Q: What surface of the target does this binder cover?

A: The target is a DUF1428 domain-containing protein, and the covered patch is mainly a helical stretch and the loop after it, where methionines lie among charged side chains. The 91-residue minibinder faces it with its third and fourth helices.

Q: The target sequence is: MAYVDGFVMVVPKKNVAAYKKIARAASKIWREFGAVDYVECVGDDLNTKFGRPFPKLAKTGPKDTVVFSWIVYASKGARDRINKKVMKDPRIEKMMKNGMPFDPKKMSMGGFKVLVQG

The starting binder is: MLTKEDLKELLYKFIKEGDRDGEKAYKELKKIADKHGEKVDKEVVSEAYRLGVDVLDDIAKELGMSSSFVYLQALAIFWNMFYVVLRKLKQ

Co-folded model of the target and the binder:
């Protein structure tokens, strides 16, 4: 059964270009190790009165945007193996060491079982 | 000099409590580094990261947690520590 790691991040608007470069590099690493898909989305149409809008849920400030991302794996077992390999890859250490363009304290992440795939 | 045992004790506590706070993690690493006369900079955090990765399977077994949860929690802890250290260099 397919499995997903989901992420919601608060990224300063001025840093979206820097984020994109890091996300592109990260996507190559996860895909090399066997992730089925890797998607990064920047917020566009988020000002809604229906429910809790993403900026409120993520607690963005006025200079922030929301990035919504997910990684698809063939199974939870594949997710576990791939994330272990990624964590050991020196390119991941280098990304963190060189600096990430947002405060990781403002990131939400978690694993999700696929409930429905259309 | 940092050891795998040092990193296992540090990471076990943070992962068990679900704590990813970078300032707290930095302070704990600094206590360890001070015993060896080392100042915590990005190179020391990198060393800690490499040692920490090698103890995560043991932590997952001991806590009864999934490996990927433990690995991602460790990644978040170190990402927060790098963020703290890099901000201190800018000040």
């Amino acid at each position: 059964m397919a499995y997903v790691d989901g992420f919601v991040m608060v990224v300063p608007k001025k840093n979206v270009a820097a984020y994109k470069k890091i996300a592109r590099a990260a996507s190559k690493i996860w895909r090399e190790f066997g992730a089925v898909d890797y998607v990064e989305c920047v917020g566009d149409d988020l000002n809604t009165k229906f429910g809790r809008p993403f900026p409120k849920l993520a607690k963005t400030g006025p200079k922030d945007t929301v990035v919504f991302s997910w990684i698809v794996y063939a199974s939870k077992g594949a997710r576990d193996r791939i994330n272990k390999k990624v964590m050991k890859d020196p390119r991941i250490e280098k990304m963190m060491k060189n600096g990430m363009p947002f405060d990781p304290k403002k990131m939400s992440m978690g694993g999700f079982k696929v409930l429905v795939q259309g | 000099m940092l050891t795998k045992e040092d990193l296992k004790e540090l990471l076990y506590k943070f992962i068990k409590e679900g704590d990813r706070d970078g300032e707290k993690a930095y302070k704990e690493l600094k206590k360890i580094a001070d015993k060896h006369g080392e100042k915590v900079d990005k190179e020391v955090v990198s060393e800690a990261y490499r040692l920490g990765v090698d103890v995560l399977d043991d932590i997952a077994k001991e806590l009864g947690m999934s490996s990927s949860f433990v690995y991602l929690q460790a990644l978040a802890i170190f990402w927060n520590m790098f963020y703290v250290v890099l901000r201190k260099l800018k000040q």

What are the comparisons based on?

A: Every structure and outcome here reflects how a prediction model sees the interface, and none is a laboratory measurement. Each design is compared with the parent sequence, meaning the best one so far.

Q: What does V53D do in the binder's third helix?

A: It is far inferior by the score. Binder Val53 rests against target Met87 and Lys88, whereas aspartate hardly reaches either. A charged group is probably a poor match for methionine and the hydrocarbon stem of lysine.

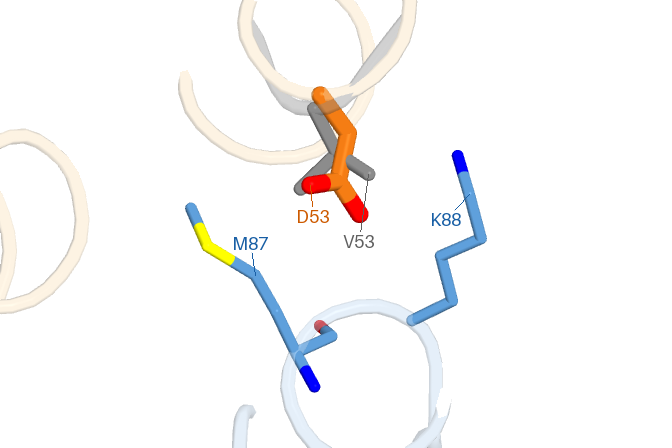
V53D beside target Met87 and Lys88, with the old side chain gray, the new one orange and target residues blue. In every panel, a dashed line is a polar contact in that particular model; a bond that most other predictions lack is treated as absent in the text.

Q: What about S46R in the third helix with Y71S in the fourth?

A: By the score, this design is far inferior. Binder Ser46 hydrogen-bonds to target Glu93, while arginine only grazes Glu93 and Lys97. Binder Tyr71 lies against target Lys84 and Met87, and serine keeps only Met87. Both the missing bond and the missing ring may matter, but their shares cannot be separated.

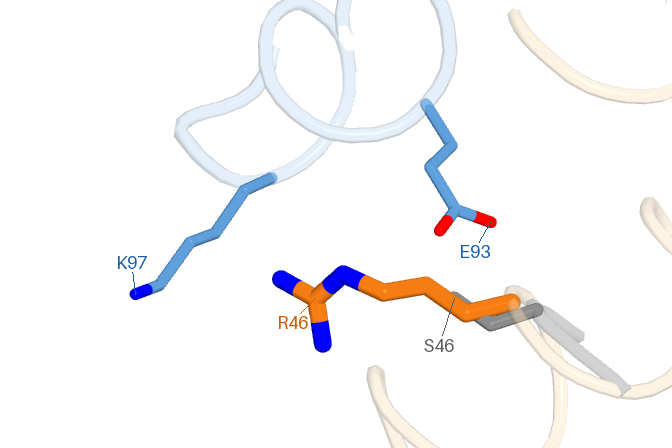
S46R with target Glu93 and Lys97.

Q: How do E43A and Y49S fare together in the third helix?

A: They come out far inferior to the parent sequence. Alanine removes the salt bridge from binder Glu43 to target Lys97. Binder Tyr49 hydrogen-bonds to the backbone of target Met87 and nestles among Met87, Glu93 and Met96, a space serine is too small to fill. Losing that ring is a plausible cause, though this design does not isolate it.

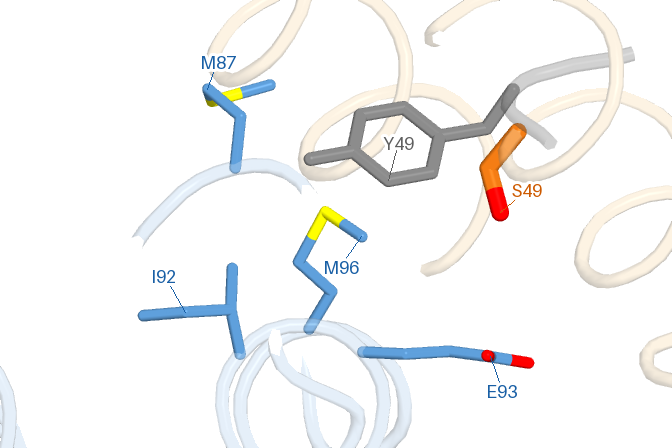
Y49S with target Met87, Ile92, Glu93 and Met96.

Q: And E43Q alone?

A: It is about level by the score, so the parent sequence stays. Glutamine gives up the salt bridge and only brushes target Lys97, suggesting that the charge on binder Glu43 is dispensable.

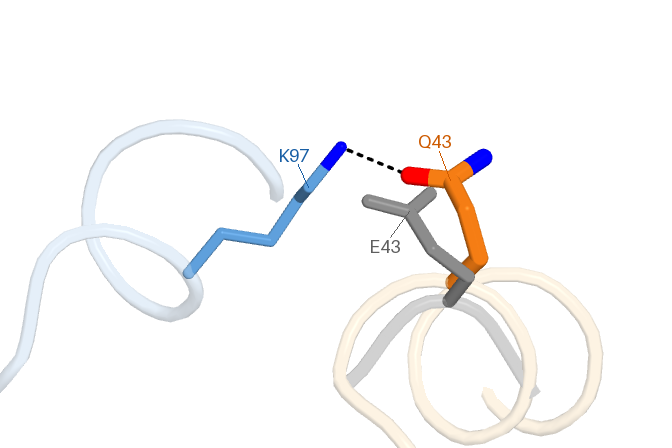
E43Q with target Lys97.

Q: What happens with D57R, farther along that helix?

A: The design is inferior by the score. Binder Asp57 forms a salt bridge with target Lys84, and arginine puts a positive charge beside that lysine instead. Attraction likely turns into repulsion.

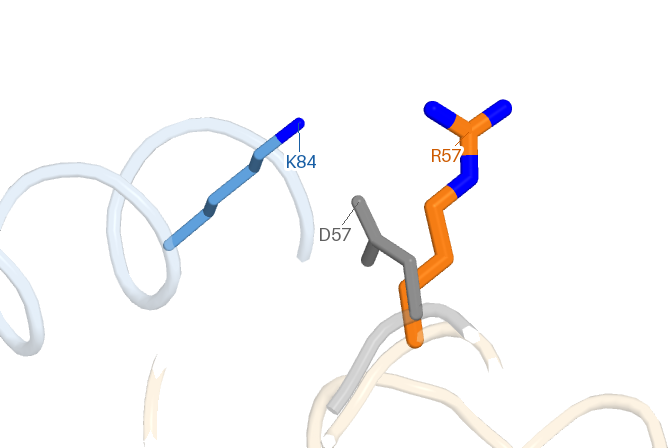
D57R with target Lys84.

Q: How does L72M in the fourth helix compare?

A: It roughly ties with the parent sequence and is not kept. Binder Leu72 only skims target Asp5, Arg79, Asn83 and Met109, and methionine skims just Met109. Exchanging one loosely engaged hydrophobic side chain for another seems to matter little.

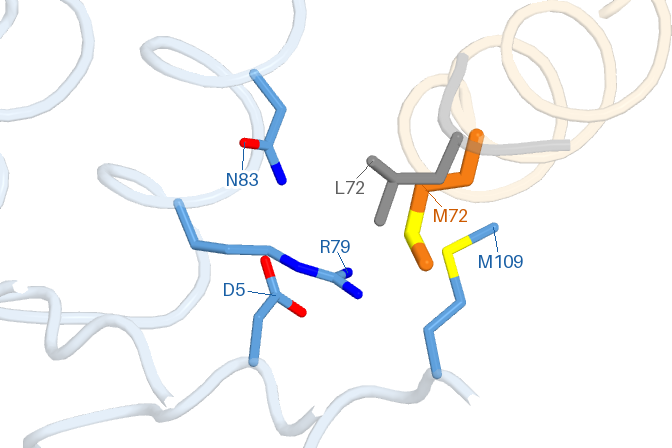
L72M with target Asp5, Arg79, Asn83 and Met109.

Q: What about K42Y in the third helix plus Q73F in the fourth?

A: That pair is inferior by the score. Binder Lys42 lies along target Lys97, which tyrosine scarcely meets. Binder Gln73 has no stable partner here, and phenylalanine gains only a glancing contact with target Met109. Neither ring appears to find a snug place, and binder Ser68 also loses its hydrogen bond to target Arg79.

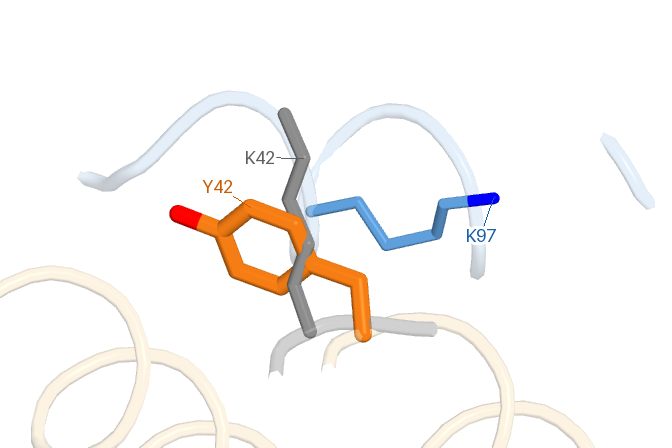
K42Y with target Lys97.

Q: And K27R, in the second helix?

A: The score is essentially unchanged, and the replacement is dropped. Neither lysine nor arginine makes a lasting contact with the target from here, and the charge stays the same.

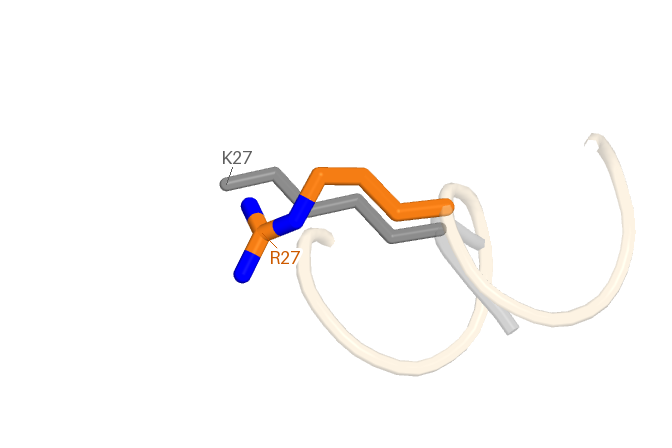
K27R, with no target residue near enough to be drawn.

Q: What does R50M do in the third helix?

A: It is on a par with the parent sequence, which stays in place. Binder Arg50 both leans on target Glu93 and forms a salt bridge with it. Methionine keeps the close contact without the charge, and that may be enough.

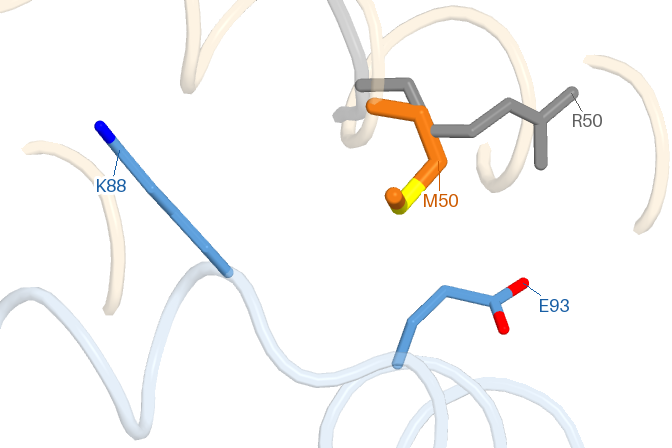
R50M with target Lys88 and Glu93.

Q: How does S46K fare?

A: By the score, it is inferior. The binder loses serine's hydrogen bond to target Glu93, and the new lysine sits near the like charge of target Lys97. Binder Lys42 and Glu43 also lose their contacts with Lys97, so the disturbance seems to spread.

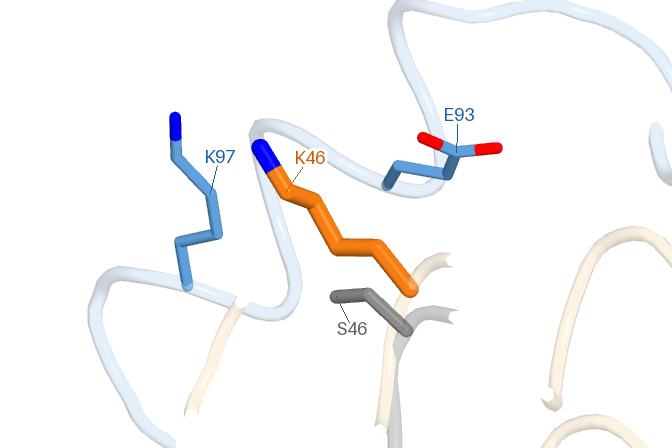
S46K with target Glu93 and Lys97.

Q: What about S46V combined with L72P?

A: This design is inferior to the parent sequence. Valine rests on target Lys97 and cannot make serine's bond to Glu93. Proline, like the leucine it replaces, hardly engages the target, but it may strain the binder's fourth helix, where nearby Ser68 loses contacts with target Arg79 and Asp80. Either replacement could be responsible.

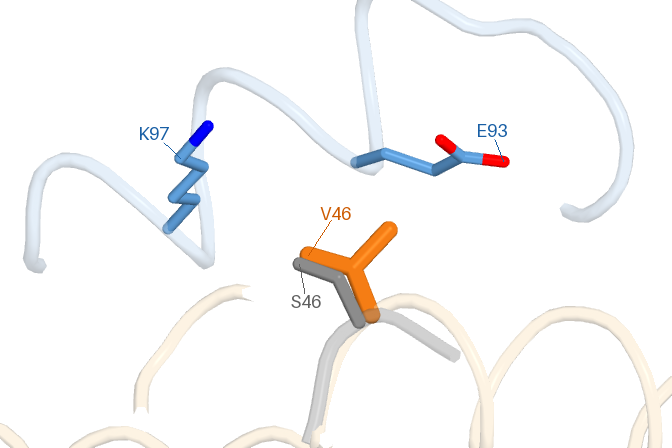
S46V with target Glu93 and Lys97.

Q: And S46N by itself?

A: It is also inferior by the score. Although asparagine can form hydrogen bonds, it settles against target Lys97 and makes none to Glu93. Arginine, lysine, valine and asparagine are all larger than serine and all lose that bond, which suggests this spot suits a small hydroxyl side chain.

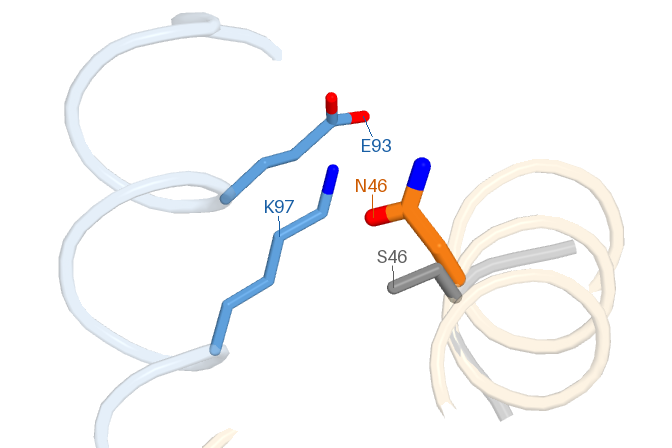
S46N with target Glu93 and Lys97.

Q: What comes of L75M with Y83N, both in the fourth helix?

A: The design is superior by the score and becomes the parent sequence. Binder Leu75 touches target Met87 and Met96, and methionine keeps only Met87. Binder Tyr83 lies on target Asp103 and Pro104, whereas asparagine hydrogen-bonds to the backbone of target Met100. A small amide can suit a loop with exposed backbone groups.

Elsewhere, binder Arg20 gains a hydrogen bond to the backbone of target Pro104 and a contact with Lys105. A better fit to this loop may explain the gain, but neither replacement can be credited alone.

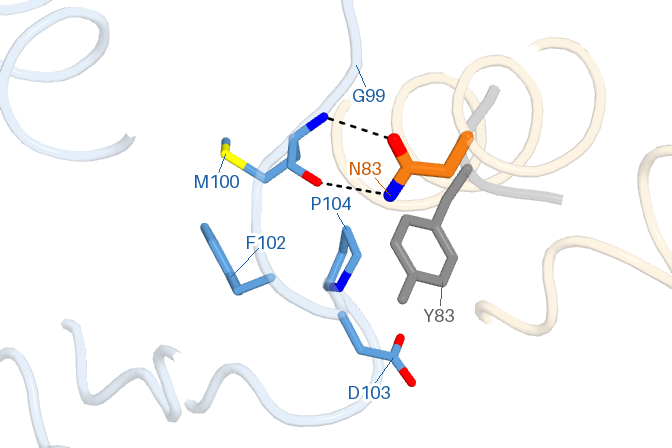
Y83N with target Gly99, Met100, Phe102, Asp103 and Pro104.

Q: On that background, what does W79M do in the same helix?

A: It is superior by the score and is carried forward into the parent sequence. Binder Trp79 contacts target Ile22, Met95, Met96, Gly99 and Met100, while methionine sits against Met96, Met100 and Pro104. Binder Phe78 now reaches target Met96, and binder Ser68 gains a hydrogen bond to the backbone of target Arg79. A slimmer, flexible hydrophobic side chain may let the whole helix seat better.

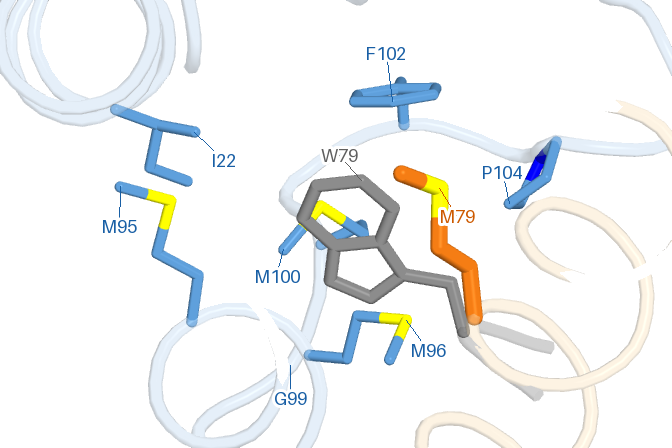
W79M with target Ile22, Met95, Met96, Gly99, Met100, Phe102 and Pro104.

Q: How about S68Y, early in the fourth helix?

A: Against the new parent sequence, it is inferior. Binder Ser68 hydrogen-bonds to target Asp80, Asn83 and the backbone of Arg79. Tyrosine still touches target Arg79 and Asn83, but trades that network for a bond to Asp5. Binder Tyr71, Leu72 and Gln73 lose contacts too, as though the ring props the helix away.

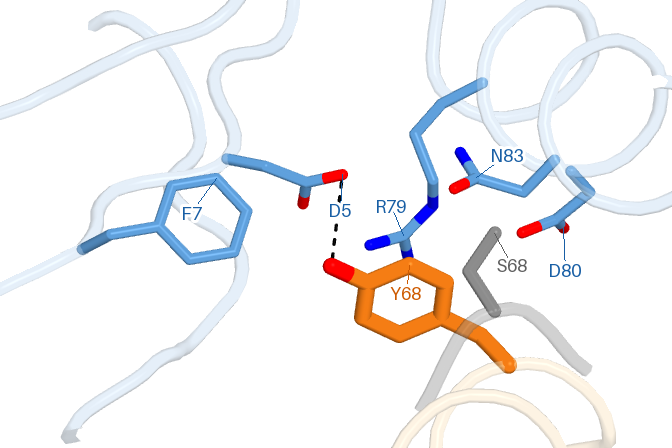
S68Y with target Asp5, Phe7, Arg79, Asp80 and Asn83.

Q: And F69N next door?

A: The result is about even by the score, and it is not retained. Binder Phe69 only grazes target Arg79, and asparagine hydrogen-bonds to it. That may be offset by lost contacts between binder Ser68 and target Asn83, and between binder Gln73 and target Met109.

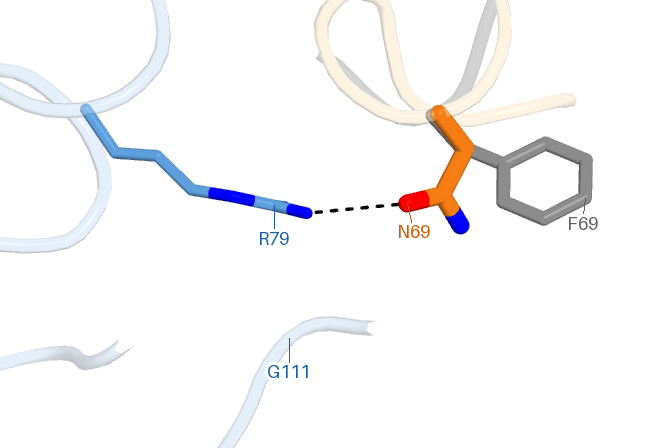
F69N with target Arg79 and Gly111.

Q: What does R50D with S68H give?

A: A design far inferior by the score. Aspartate replaces binder Arg50's salt bridge with a negative charge next to target Glu93, a likely repulsion that neutral methionine avoids. Histidine hydrogen-bonds to target Asp5, Arg79 and Asn83 but lacks serine's bonds to Asp80. Charge at one site and bulk at the other may both contribute.

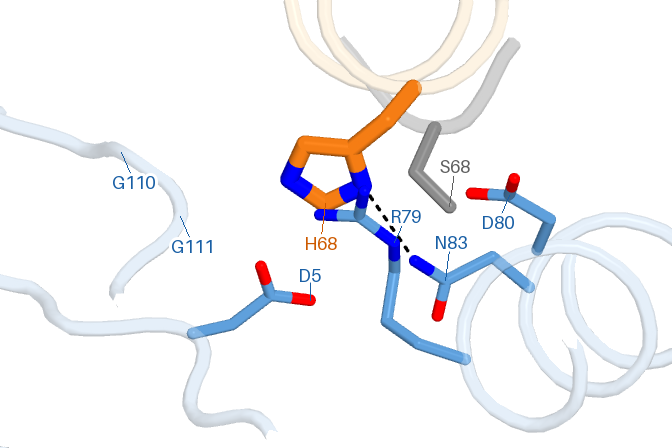
S68H with target Asp5, Arg79, Asp80 and Asn83.

Q: What about E43D with S68D?

A: The score places this pair far inferior to the parent sequence. Binder Asp43 preserves the salt bridge to target Lys97. Binder Asp68 gains one with target Arg79, but loses serine's hydrogen bonds and sits near the negative charge of target Asp80. The contacts point toward binder position 68, though neither replacement appears alone.

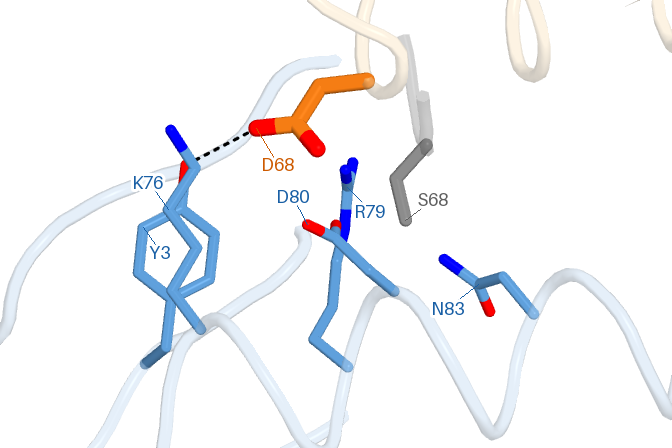
S68D with target Tyr3, Lys76, Arg79, Asp80 and Asn83.

Q: Which design is best overall?

A: The one carrying L75M, W79M and Y83N. It is far superior to the starting binder by the score, and its interface is predicted with confidence.

Its sequence is: MLTKEDLKELLYKFIKEGDRDGEKAYKELKKIADKHGEKVDKEVVSEAYRLGVDVLDDIAKELGMSSSFVYLQAMAIFMNMFNVVLRKLKQ

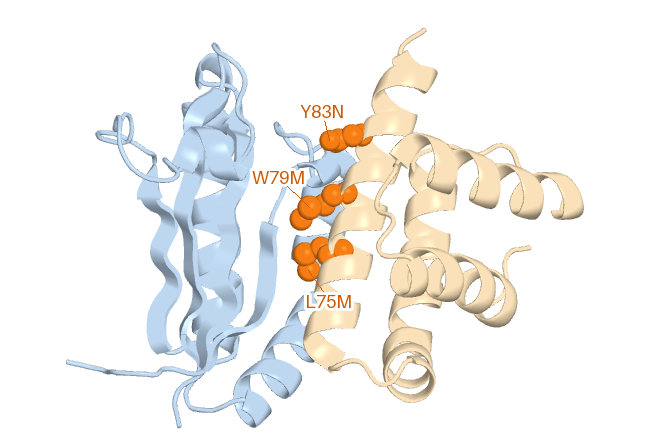
The whole final complex, with the target pale blue, the binder pale orange and the side chains of L75M, W79M and Y83N as orange spheres.

Q: So what does this target want from a binder?

A: The predictions favor hydrophobic cover for its methionines. Binder Tyr49, Val53, Tyr71 and Met75 surround target Met87, while binder Phe78, Met79 and Phe82 cover target Met96. Flexible methionine is preferred to tryptophan at binder position 79. Binder Asn83, which bonds to the target loop's backbone, is favored together with Met75.

Around that core, they favor small hydrogen-bonding side chains: binder Ser46 facing target Glu93, and binder Ser68 facing target Arg79, Asp80 and Asn83. Binder Asp57 suits target Lys84, whereas binder positions 43 and 50 tolerate neutral glutamine and methionine, respectively.

The predictions argue against enlarging either serine, putting aspartate at binder position 53, or placing like charges beside target Asp80, Lys84, Glu93 or Lys97. Shrinking binder Tyr49 or Tyr71 also looks unfavorable, though that warning, like those for Asp80 and Glu93, rests on paired replacements.